# Side-chain replacements in a nanobody modelled against a glutaredoxin domain

The target was a glutaredoxin domain-containing protein from Hydroidolina.

Target sequence: MGNTLTNTSTSSTHIDEKINTNCIVVYSTTVCGFCTKAKRLMDEMGLQYSVVEIDRLSPSEGGVVSRSLTEKTNMRTVPQIFINGNLIGGYSELIALQRTGNLLRRVAECDVNCSK

Starting nanobody, numbered sequentially along the chain: QVQLVESGGGLVQTGGSLRLSCAASGRTSDLAFMGWFRQAPGKEREFVSSIYWKGPIQFYANSVKGRFTISRDNAKNTVYLQMNSLKAEDTAVYYCAAMTTVRGALTGKSTYLYWGQGTQVTVSS

Backbone model:
Amino acid sequence: MGNTLTNTSTSSTHIDEKINTNCIVVYSTTVCGFCTKAKRLMDEMGLQYSVVEIDRLSPSEGGVVSRSLTEKTNMRTVPQIFINGNLIGGYSELIALQRTGNLLRRVAECDVNCSK
Amino acid sequence: QVQLVESGGGLVQTGGSLRLSCAASGRTSDLAFMGWFRQAPGKEREFVSSIYWKGPIQFYANSVKGRFTISRDNAKNTVYLQMNSLKAEDTAVYYCAAMTTVRGALTGKSTYLYWGQGTQVTVSS
């Protein structure tokens, strides 16, 4: 029990750690069209973001991450996008923020470290 | 890769105005933000203002809102800081800063990778 199974008990902590140490985090799958659109938009804007491709995790890890996300956000779909530790939603919410100029204003409020 | 050169600093009386310029050269095609920080004697370098290179978004520290205006000329790779209604508290070395990838807080000095050498602004009564 002590040398390997602790990995699964820390999945929700891992999500919290990732969203609180990275300004933008995208939970994604590699085959999701709206995930691709979200990533393309942020690339075009010059934004750096961290991506978790859930379909590239092991089946057990992917299942735990998906369940933990659903419990945390009450969303079952991808993409799930976090800025400064807060869920903004999926692609529809991202593009709405971009259109109103509020996406960059939210990014400006990030207090997480930028790596050197 | 990117070099920044400030100009326009000097001595001015309280209530006066100055315009700072910062010209960028080198690999400027990927600029995302340029802006200004300042450092008064004995204090930490603090954010003043920044402007997004690819759209109409600007940010200002609360202490300068309404008095300072940041603008840009993309053809000249230059950012400007118009400083009006200057106060003694604005006395500082002003540094131009730039980033090519938006990696975190836009007002944090650690987010900006490129820096100029600074230009002195002194406001006297």

All structures and binding outcomes below were predicted in silico, and none was measured.

## CDR3 and the target's loops

The first variant carried Thr101→Leu in the binder's CDR3, where the threonine had packed against target Gln48. The predicted effect on binding was favorable. Leucine kept the same partner, and its longer, nonpolar side chain probably covered the hydrocarbon portion of the glutamine better. This variant became the parent, the design on which further replacements were made.

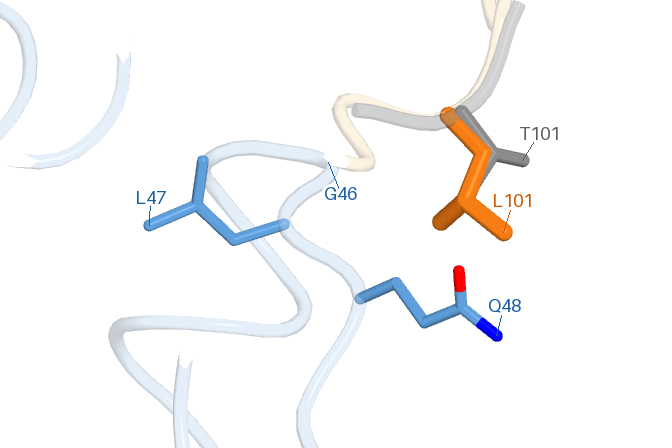
Thr101→Leu beside target Gly46, Leu47 and Gln48, with the old side chain in gray, the new one in orange and target residues in blue. Only one of the repeated predictions is pictured each time, with dashes for its possible hydrogen bonds; the text goes by what most predictions agree on, which may be fewer bonds.

Gly108→Arg replaced a CDR3 residue that had no steady contact with the target. With it, the binder ranked above the parent in predicted binding. The arginine only grazed target Cys110, Asp111 and Val112. Elsewhere, binder Leu106 gained a backbone hydrogen bond with target Ala108, while binder Val102 stopped packing on target Gly46. A positive charge near Asp111 may have helped, as may a less flexible loop. Arg108 was carried forward.

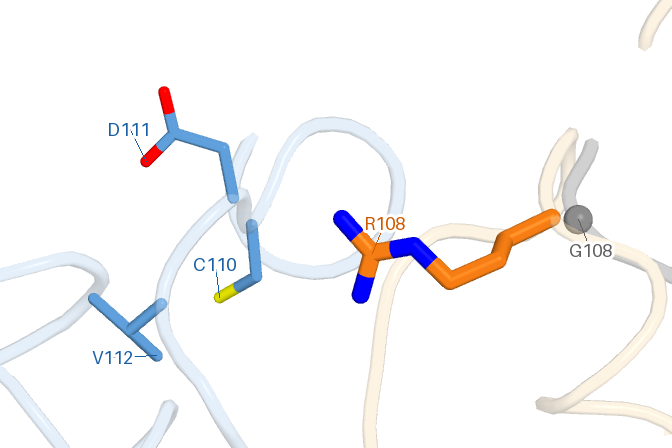
Gly108→Arg with target Cys110, Asp111 and Val112.

## The Met45 region and the flanks of the site

Tyr52→Phe removed the hydroxyl from a CDR2 tyrosine that had hydrogen-bonded to the backbone of target Met45 and packed on target Leu104. The replacement greatly hurt predicted binding, and the binder could no longer be placed reliably on the target. Because the ring was preserved, the hydroxyl appeared to be important, possibly as a partner for the target's backbone.

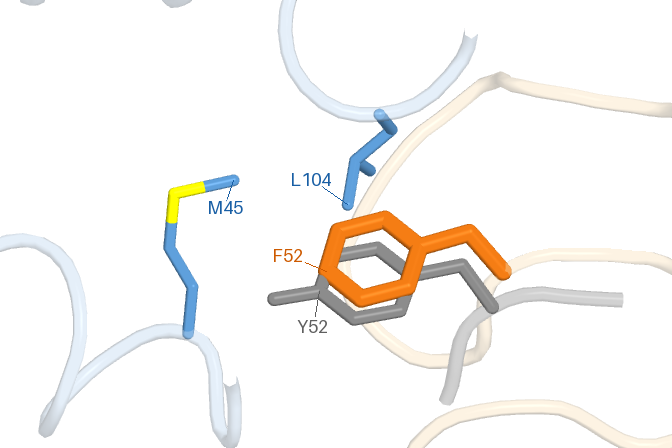
Tyr52→Phe with target Met45 and Leu104.

Leu31→Ile altered a CDR1 residue with no persistent target contact. The computed effect was unfavorable. Isoleucine made no such contact either, so the interface offered no explanation. Branching closer to the backbone may have changed the shape of CDR1.

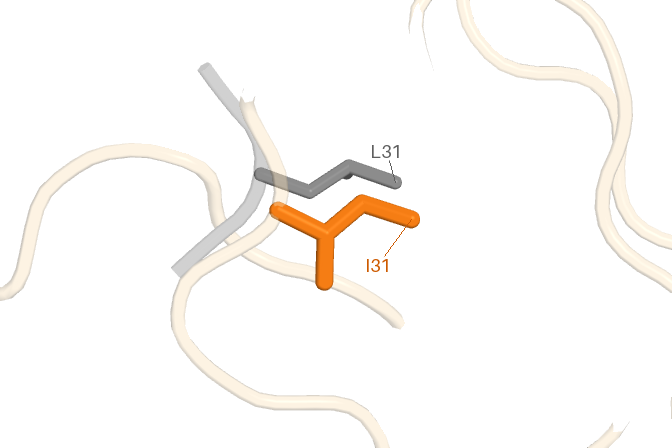
Leu31→Ile, with no target residue near enough to be drawn.

Ala105→Leu enlarged a CDR3 side chain that had lightly touched target Val107, Ala108 and Cys110. This variant ranked far below the parent in predicted binding. The leucine packed on target Glu109 and formed a backbone hydrogen bond with Cys110, and binder Arg108 gained a salt bridge with target Asp111. However, binder Lys54 lost its hydrogen bond to the backbone of target Glu44. The added bulk may have shifted the binder, so that local gains came at the expense of the overall fit.

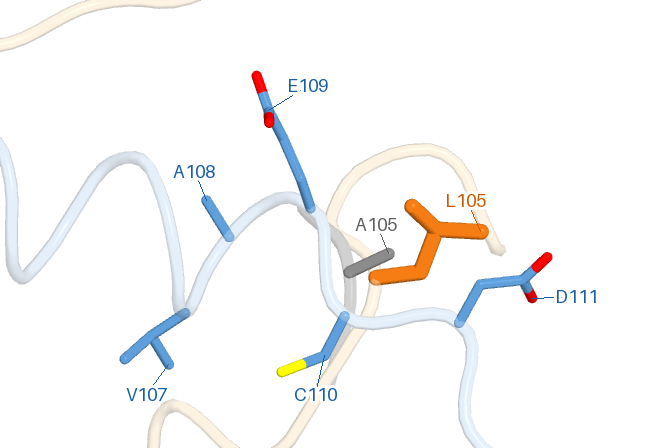
Ala105→Leu with target Val107, Ala108, Glu109, Cys110 and Asp111.

## The helix bearing Leu104 and Ala108

Ile57→Ser changed a CDR2 residue that had rested on target Leu104. The replacement neither helped nor hurt modelled binding. Serine scarcely reached Leu104, but binder Phe59 now packed against it, which may have made up for the smaller side chain. The parent kept Ile57.

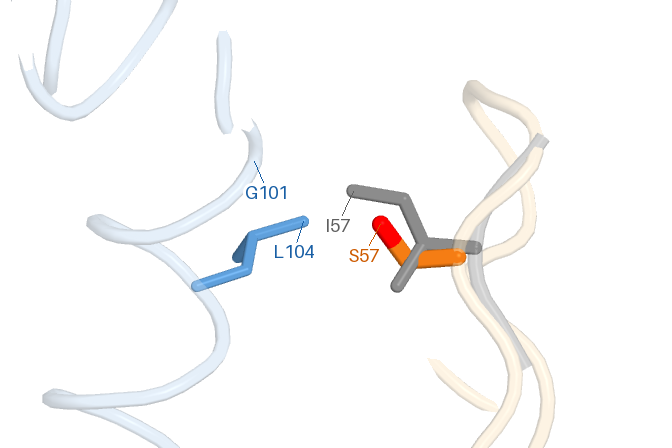
Ile57→Ser with target Gly101 and Leu104.

Ile57→Val shortened the same isoleucine, which lay against target Leu104, by one carbon. The predicted effect was neutral. Valine maintained the packing. Together with the serine result, this suggested that the position was tolerant and contributed little of its own. The parent was again unchanged.

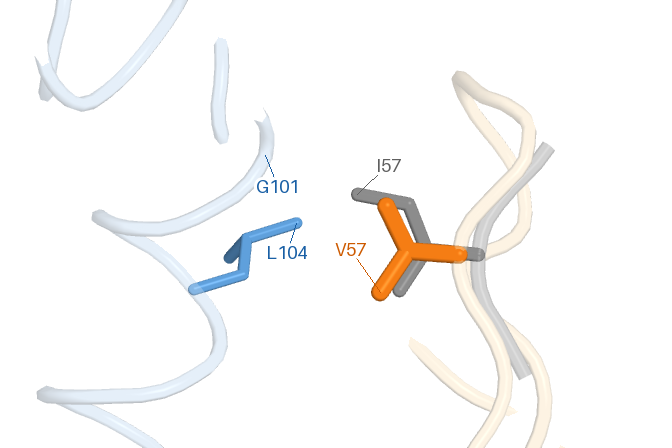
Ile57→Val with target Gly101 and Leu104.

Leu106→Asp replaced a CDR3 leucine that had both packed on target Ala108 and hydrogen-bonded to it, backbone to backbone. With aspartate, the binder was expected to rank far below the parent, and no dependable binding arrangement emerged. A short, charged side chain is costly to bury and was probably a poor match for the alanine's methyl group.

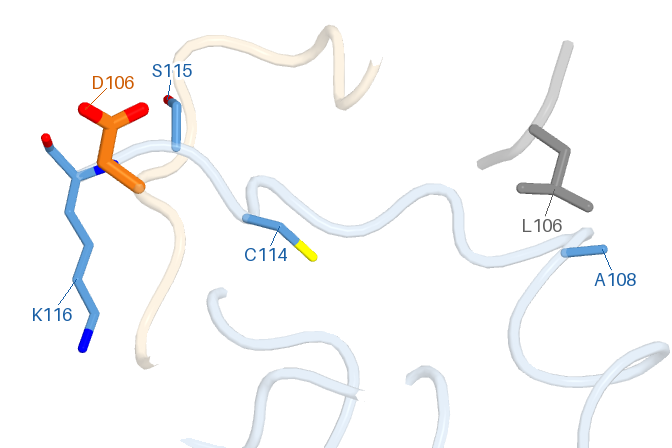
Leu106→Asp, superimposed on the parent's pose, with target Ala108, Cys114, Ser115 and Lys116.

Phe33→Ala removed a CDR1 ring that had only brushed target Leu104. This hurt predicted binding. Alanine made no steady contact, and the losses spread to other binder residues. Lys54 lost its hydrogen bond to target Glu44, Phe59 its packing on target Arg105, and Leu106 its backbone bond with target Ala108. The ring therefore seemed to support the surrounding loops more than its slight contact implied.

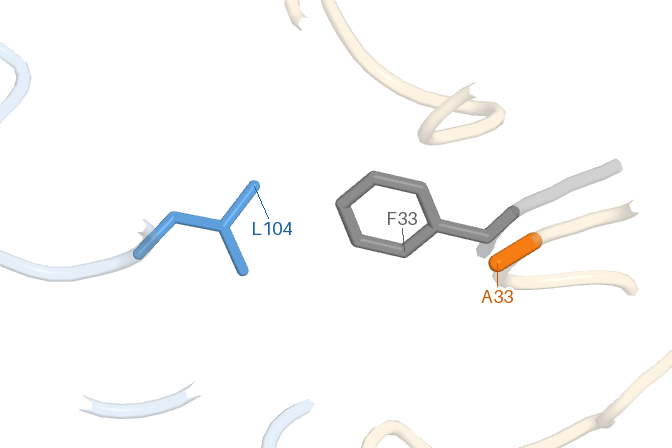
Phe33→Ala with target Leu104.

## The Gly46–Gln48 loop

Leu101→Asn exchanged the CDR3 leucine, which in this parent lay along target Gly46, Leu47 and Gln48, for a polar residue of similar size. The computed effect was strongly unfavorable, and the model gave no trustworthy placement of the binder. As with the comparison to threonine, the result pointed to a preference for nonpolar surface against this loop.

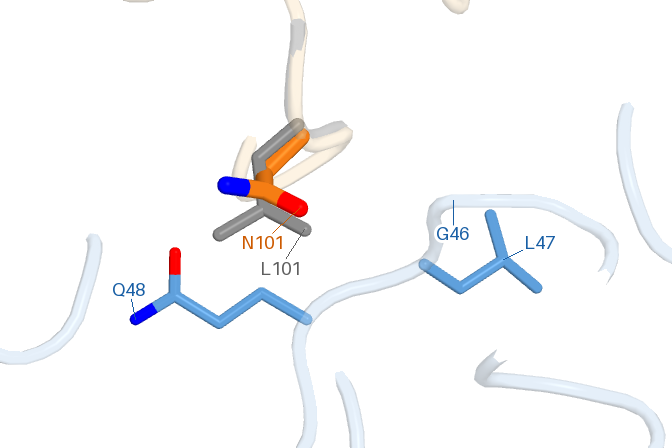
Leu101→Asn with target Gly46, Leu47 and Gln48.

Ala32→Val enlarged a CDR1 residue that had made no lasting contact with the target. With valine, the binder ranked above the parent in predicted binding. The new side chain packed on target Gly46. Glycine leaves its backbone exposed, and the added methyl groups probably filled the space beside it. This variant became the parent, now carrying Ala32→Val + Thr101→Leu + Gly108→Arg.

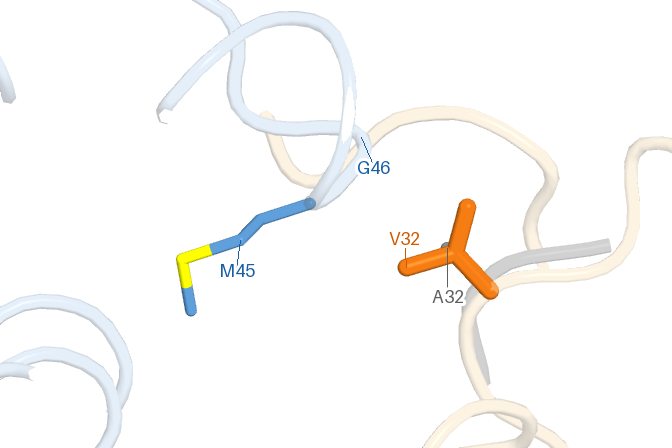
Ala32→Val with target Met45 and Gly46.

Leu101→Asn was then evaluated in the Val32 parent, where the leucine packed on target Gln48. It hurt predicted binding, though less severely than before. Asparagine made only glancing contact with target Gly46 and Gln48, and new packing of binder Ala105 on target Cys110 did not compensate. Val32 may have steadied the binder against this loop, but leucine was still preferred.

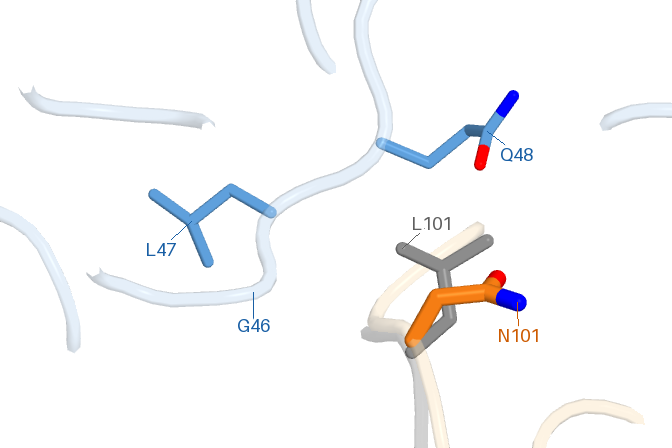
Leu101→Asn in the Val32 parent, with target Gly46, Leu47 and Gln48.

## Aromatic side chains around Leu104

Tyr52→Phe was also made in this parent, in which the tyrosine packed on target Leu104 but showed no steady hydrogen bond to target Met45. The predicted effect was strongly unfavorable. Phenylalanine retained the Leu104 packing, so the contacts did not account for the loss. The hydroxyl again appeared to matter, although the Met45 bond could not be the whole reason.

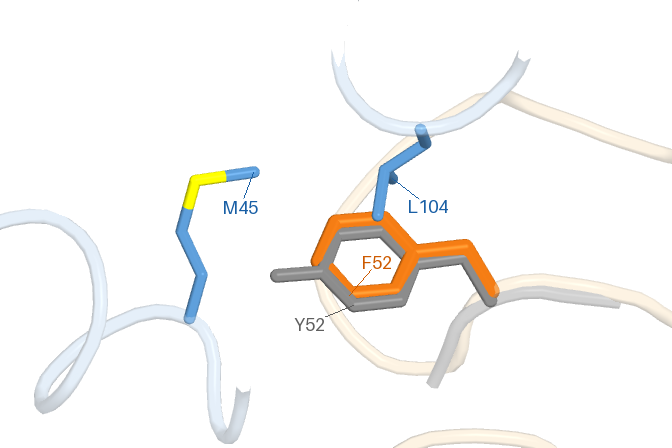
Tyr52→Phe in the Val32 parent, with target Met45 and Leu104.

Phe33→Ala was repeated as well, with the phenylalanine now packed against target Leu104. The variant ranked far below the parent in modelled binding. Alanine did not hold that contact. Binder Val32 came away from target Gly46, binder Phe59 left target Arg105, and binder Lys54 traded its Glu44 hydrogen bond for packing on target Met45. These scattered changes again suggested that the ring organized its neighbors.

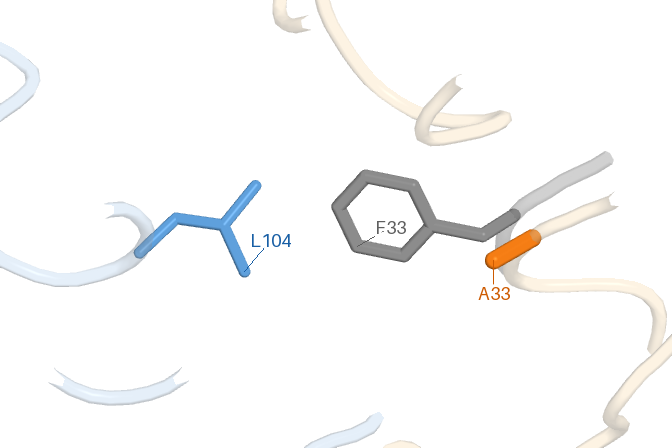
Phe33→Ala in the Val32 parent, with target Leu104.

Phe59→Tyr added a hydroxyl to a CDR2 ring that had spanned target Leu104, Arg105 and Ala108. This greatly hurt predicted binding. Tyrosine kept only the Ala108 contact. The hydroxyl probably lacked room or a polar partner and displaced the ring from the helix. Positions 52 and 59 thus had opposite preferences between the same pair of aromatic residues.

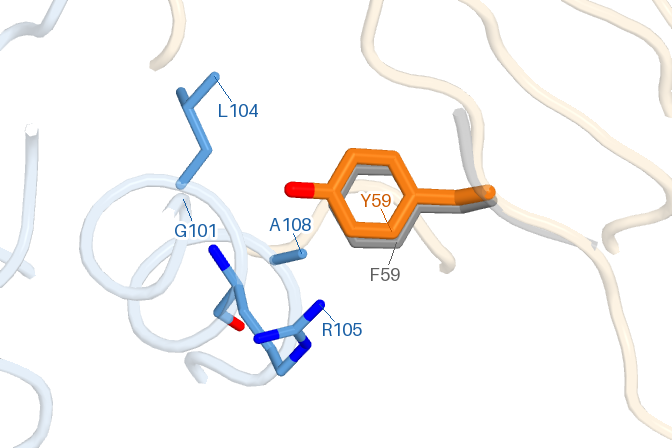
Phe59→Tyr with target Gly101, Leu104, Arg105 and Ala108.

## CDR3 and CDR2 between the target's loops and helices

Val102→Ile lengthened a CDR3 residue that had packed on target Leu47 and formed backbone hydrogen bonds with target Gly46 and Gln48. The computed effect was strongly unfavorable. Isoleucine preserved those interactions and added packing on Gly46, but binder Val32 lost its own contact with that glycine. The extra carbon may have crowded a tight site, although so small a rearrangement explained the large loss only in part.

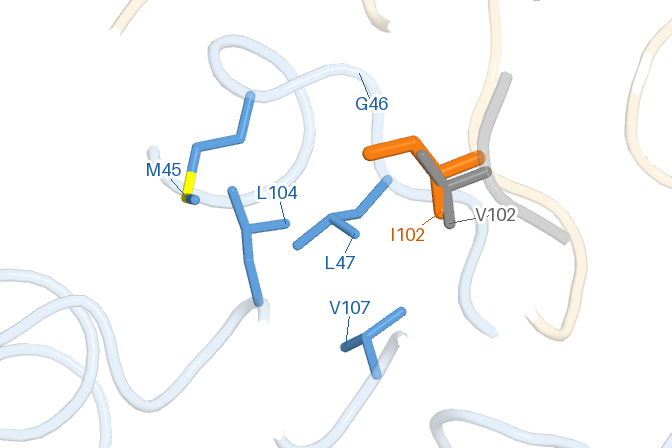
Val102→Ile with target Met45, Gly46, Leu47, Leu104 and Val107.

Gly104→Tyr placed a large ring at a CDR3 position that had made only faint contact with target Val107 and Cys110. With it, the binder ranked below the parent in predicted binding. The tyrosine packed on target Asn113 instead. That contact apparently did not repay the loss of glycine, which may have let the loop turn close to the target.

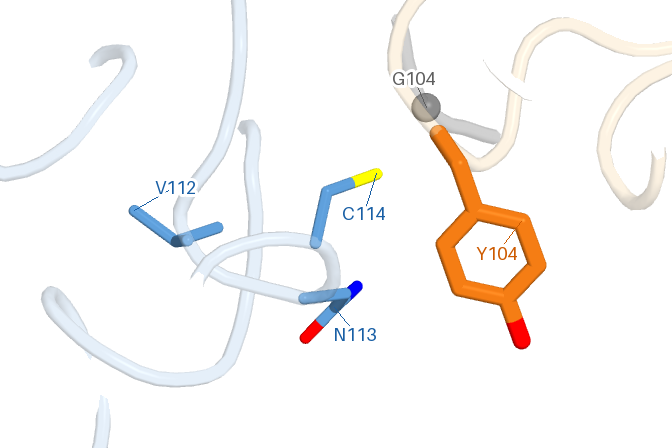
Gly104→Tyr with target Val112, Asn113 and Cys114.

Tyr52→Leu substituted an aliphatic side chain for the CDR2 tyrosine that packed on target Leu104. The replacement severely hurt predicted binding and left the binder's position on the target uncertain. Like phenylalanine, leucine offered nonpolar surface without a hydroxyl, which suggested that hydrophobicity alone was insufficient here.

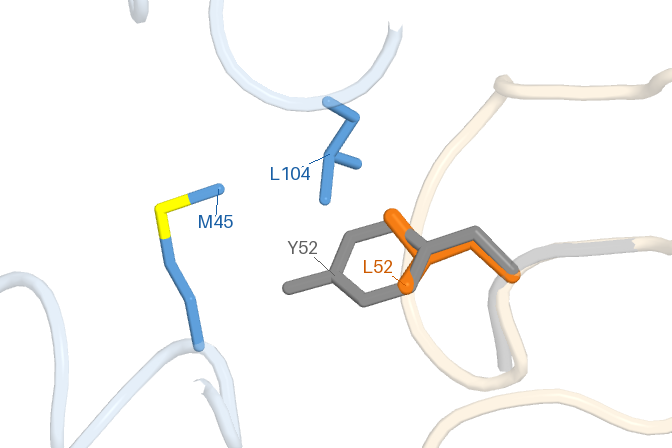
Tyr52→Leu, superimposed on the parent's pose, with target Met45 and Leu104.

## The resulting design and the target's preferences

The best design carried Ala32→Val + Thr101→Leu + Gly108→Arg. It ranked far above the starting nanobody in predicted binding, and its interface was modelled with moderate confidence.

Final sequence: QVQLVESGGGLVQTGGSLRLSCAASGRTSDLVFMGWFRQAPGKEREFVSSIYWKGPIQFYANSVKGRFTISRDNAKNTVYLQMNSLKAEDTAVYYCAAMTLVRGALTRKSTYLYWGQGTQVTVSS

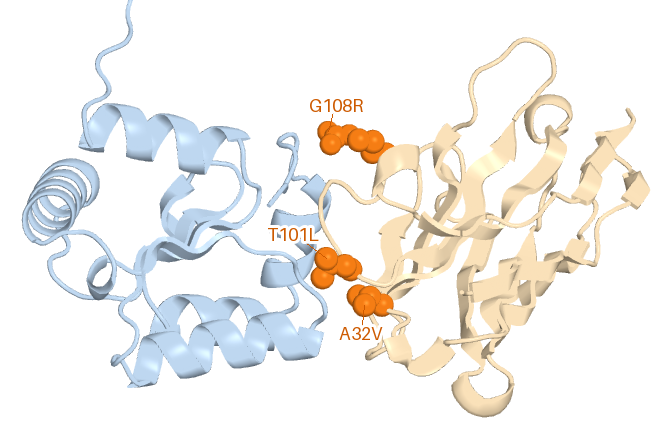
The whole final complex, with the target in pale blue, the binder in pale orange and the side chains that differ from the start as orange spheres.

The predictions favored a binder that engaged both the target's Gly46–Gln48 loop and its Leu104–Ala108 helix. At the loop, binder Val102 paired its backbone with Gly46 and Gln48 and fitted better than the larger isoleucine. Nonpolar side chains were preferred on either side, with Val32 against Gly46 and Leu101 against Gln48. Binder Arg103 also packed on Gln48, and Lys54 bonded to the backbone of target Glu44, but neither was varied.

At the helix, the predictions favored aromatic residues around target Leu104: phenylalanine at binder positions 33 and 59, and tyrosine at 52. Binder Leu106 supplied nonpolar packing and a backbone hydrogen bond at target Ala108, while position 57 accepted isoleucine, valine or serine. Toward target Cys110, the small Gly104 and Ala105 of the binder were preferred, with arginine favored over glycine at binder position 108.

The predictions argued against a small polar residue at binder position 101, an acidic one at 106, and extra bulk at 102, 104 or 105. They also disfavored removing the ring at 33, removing the hydroxyl at 52, adding a hydroxyl at 59, and placing isoleucine at 31. New contacts alone were a poor guide, and the modelled interface generally fared better when its backbone hydrogen bonds and aromatic packing stayed in place.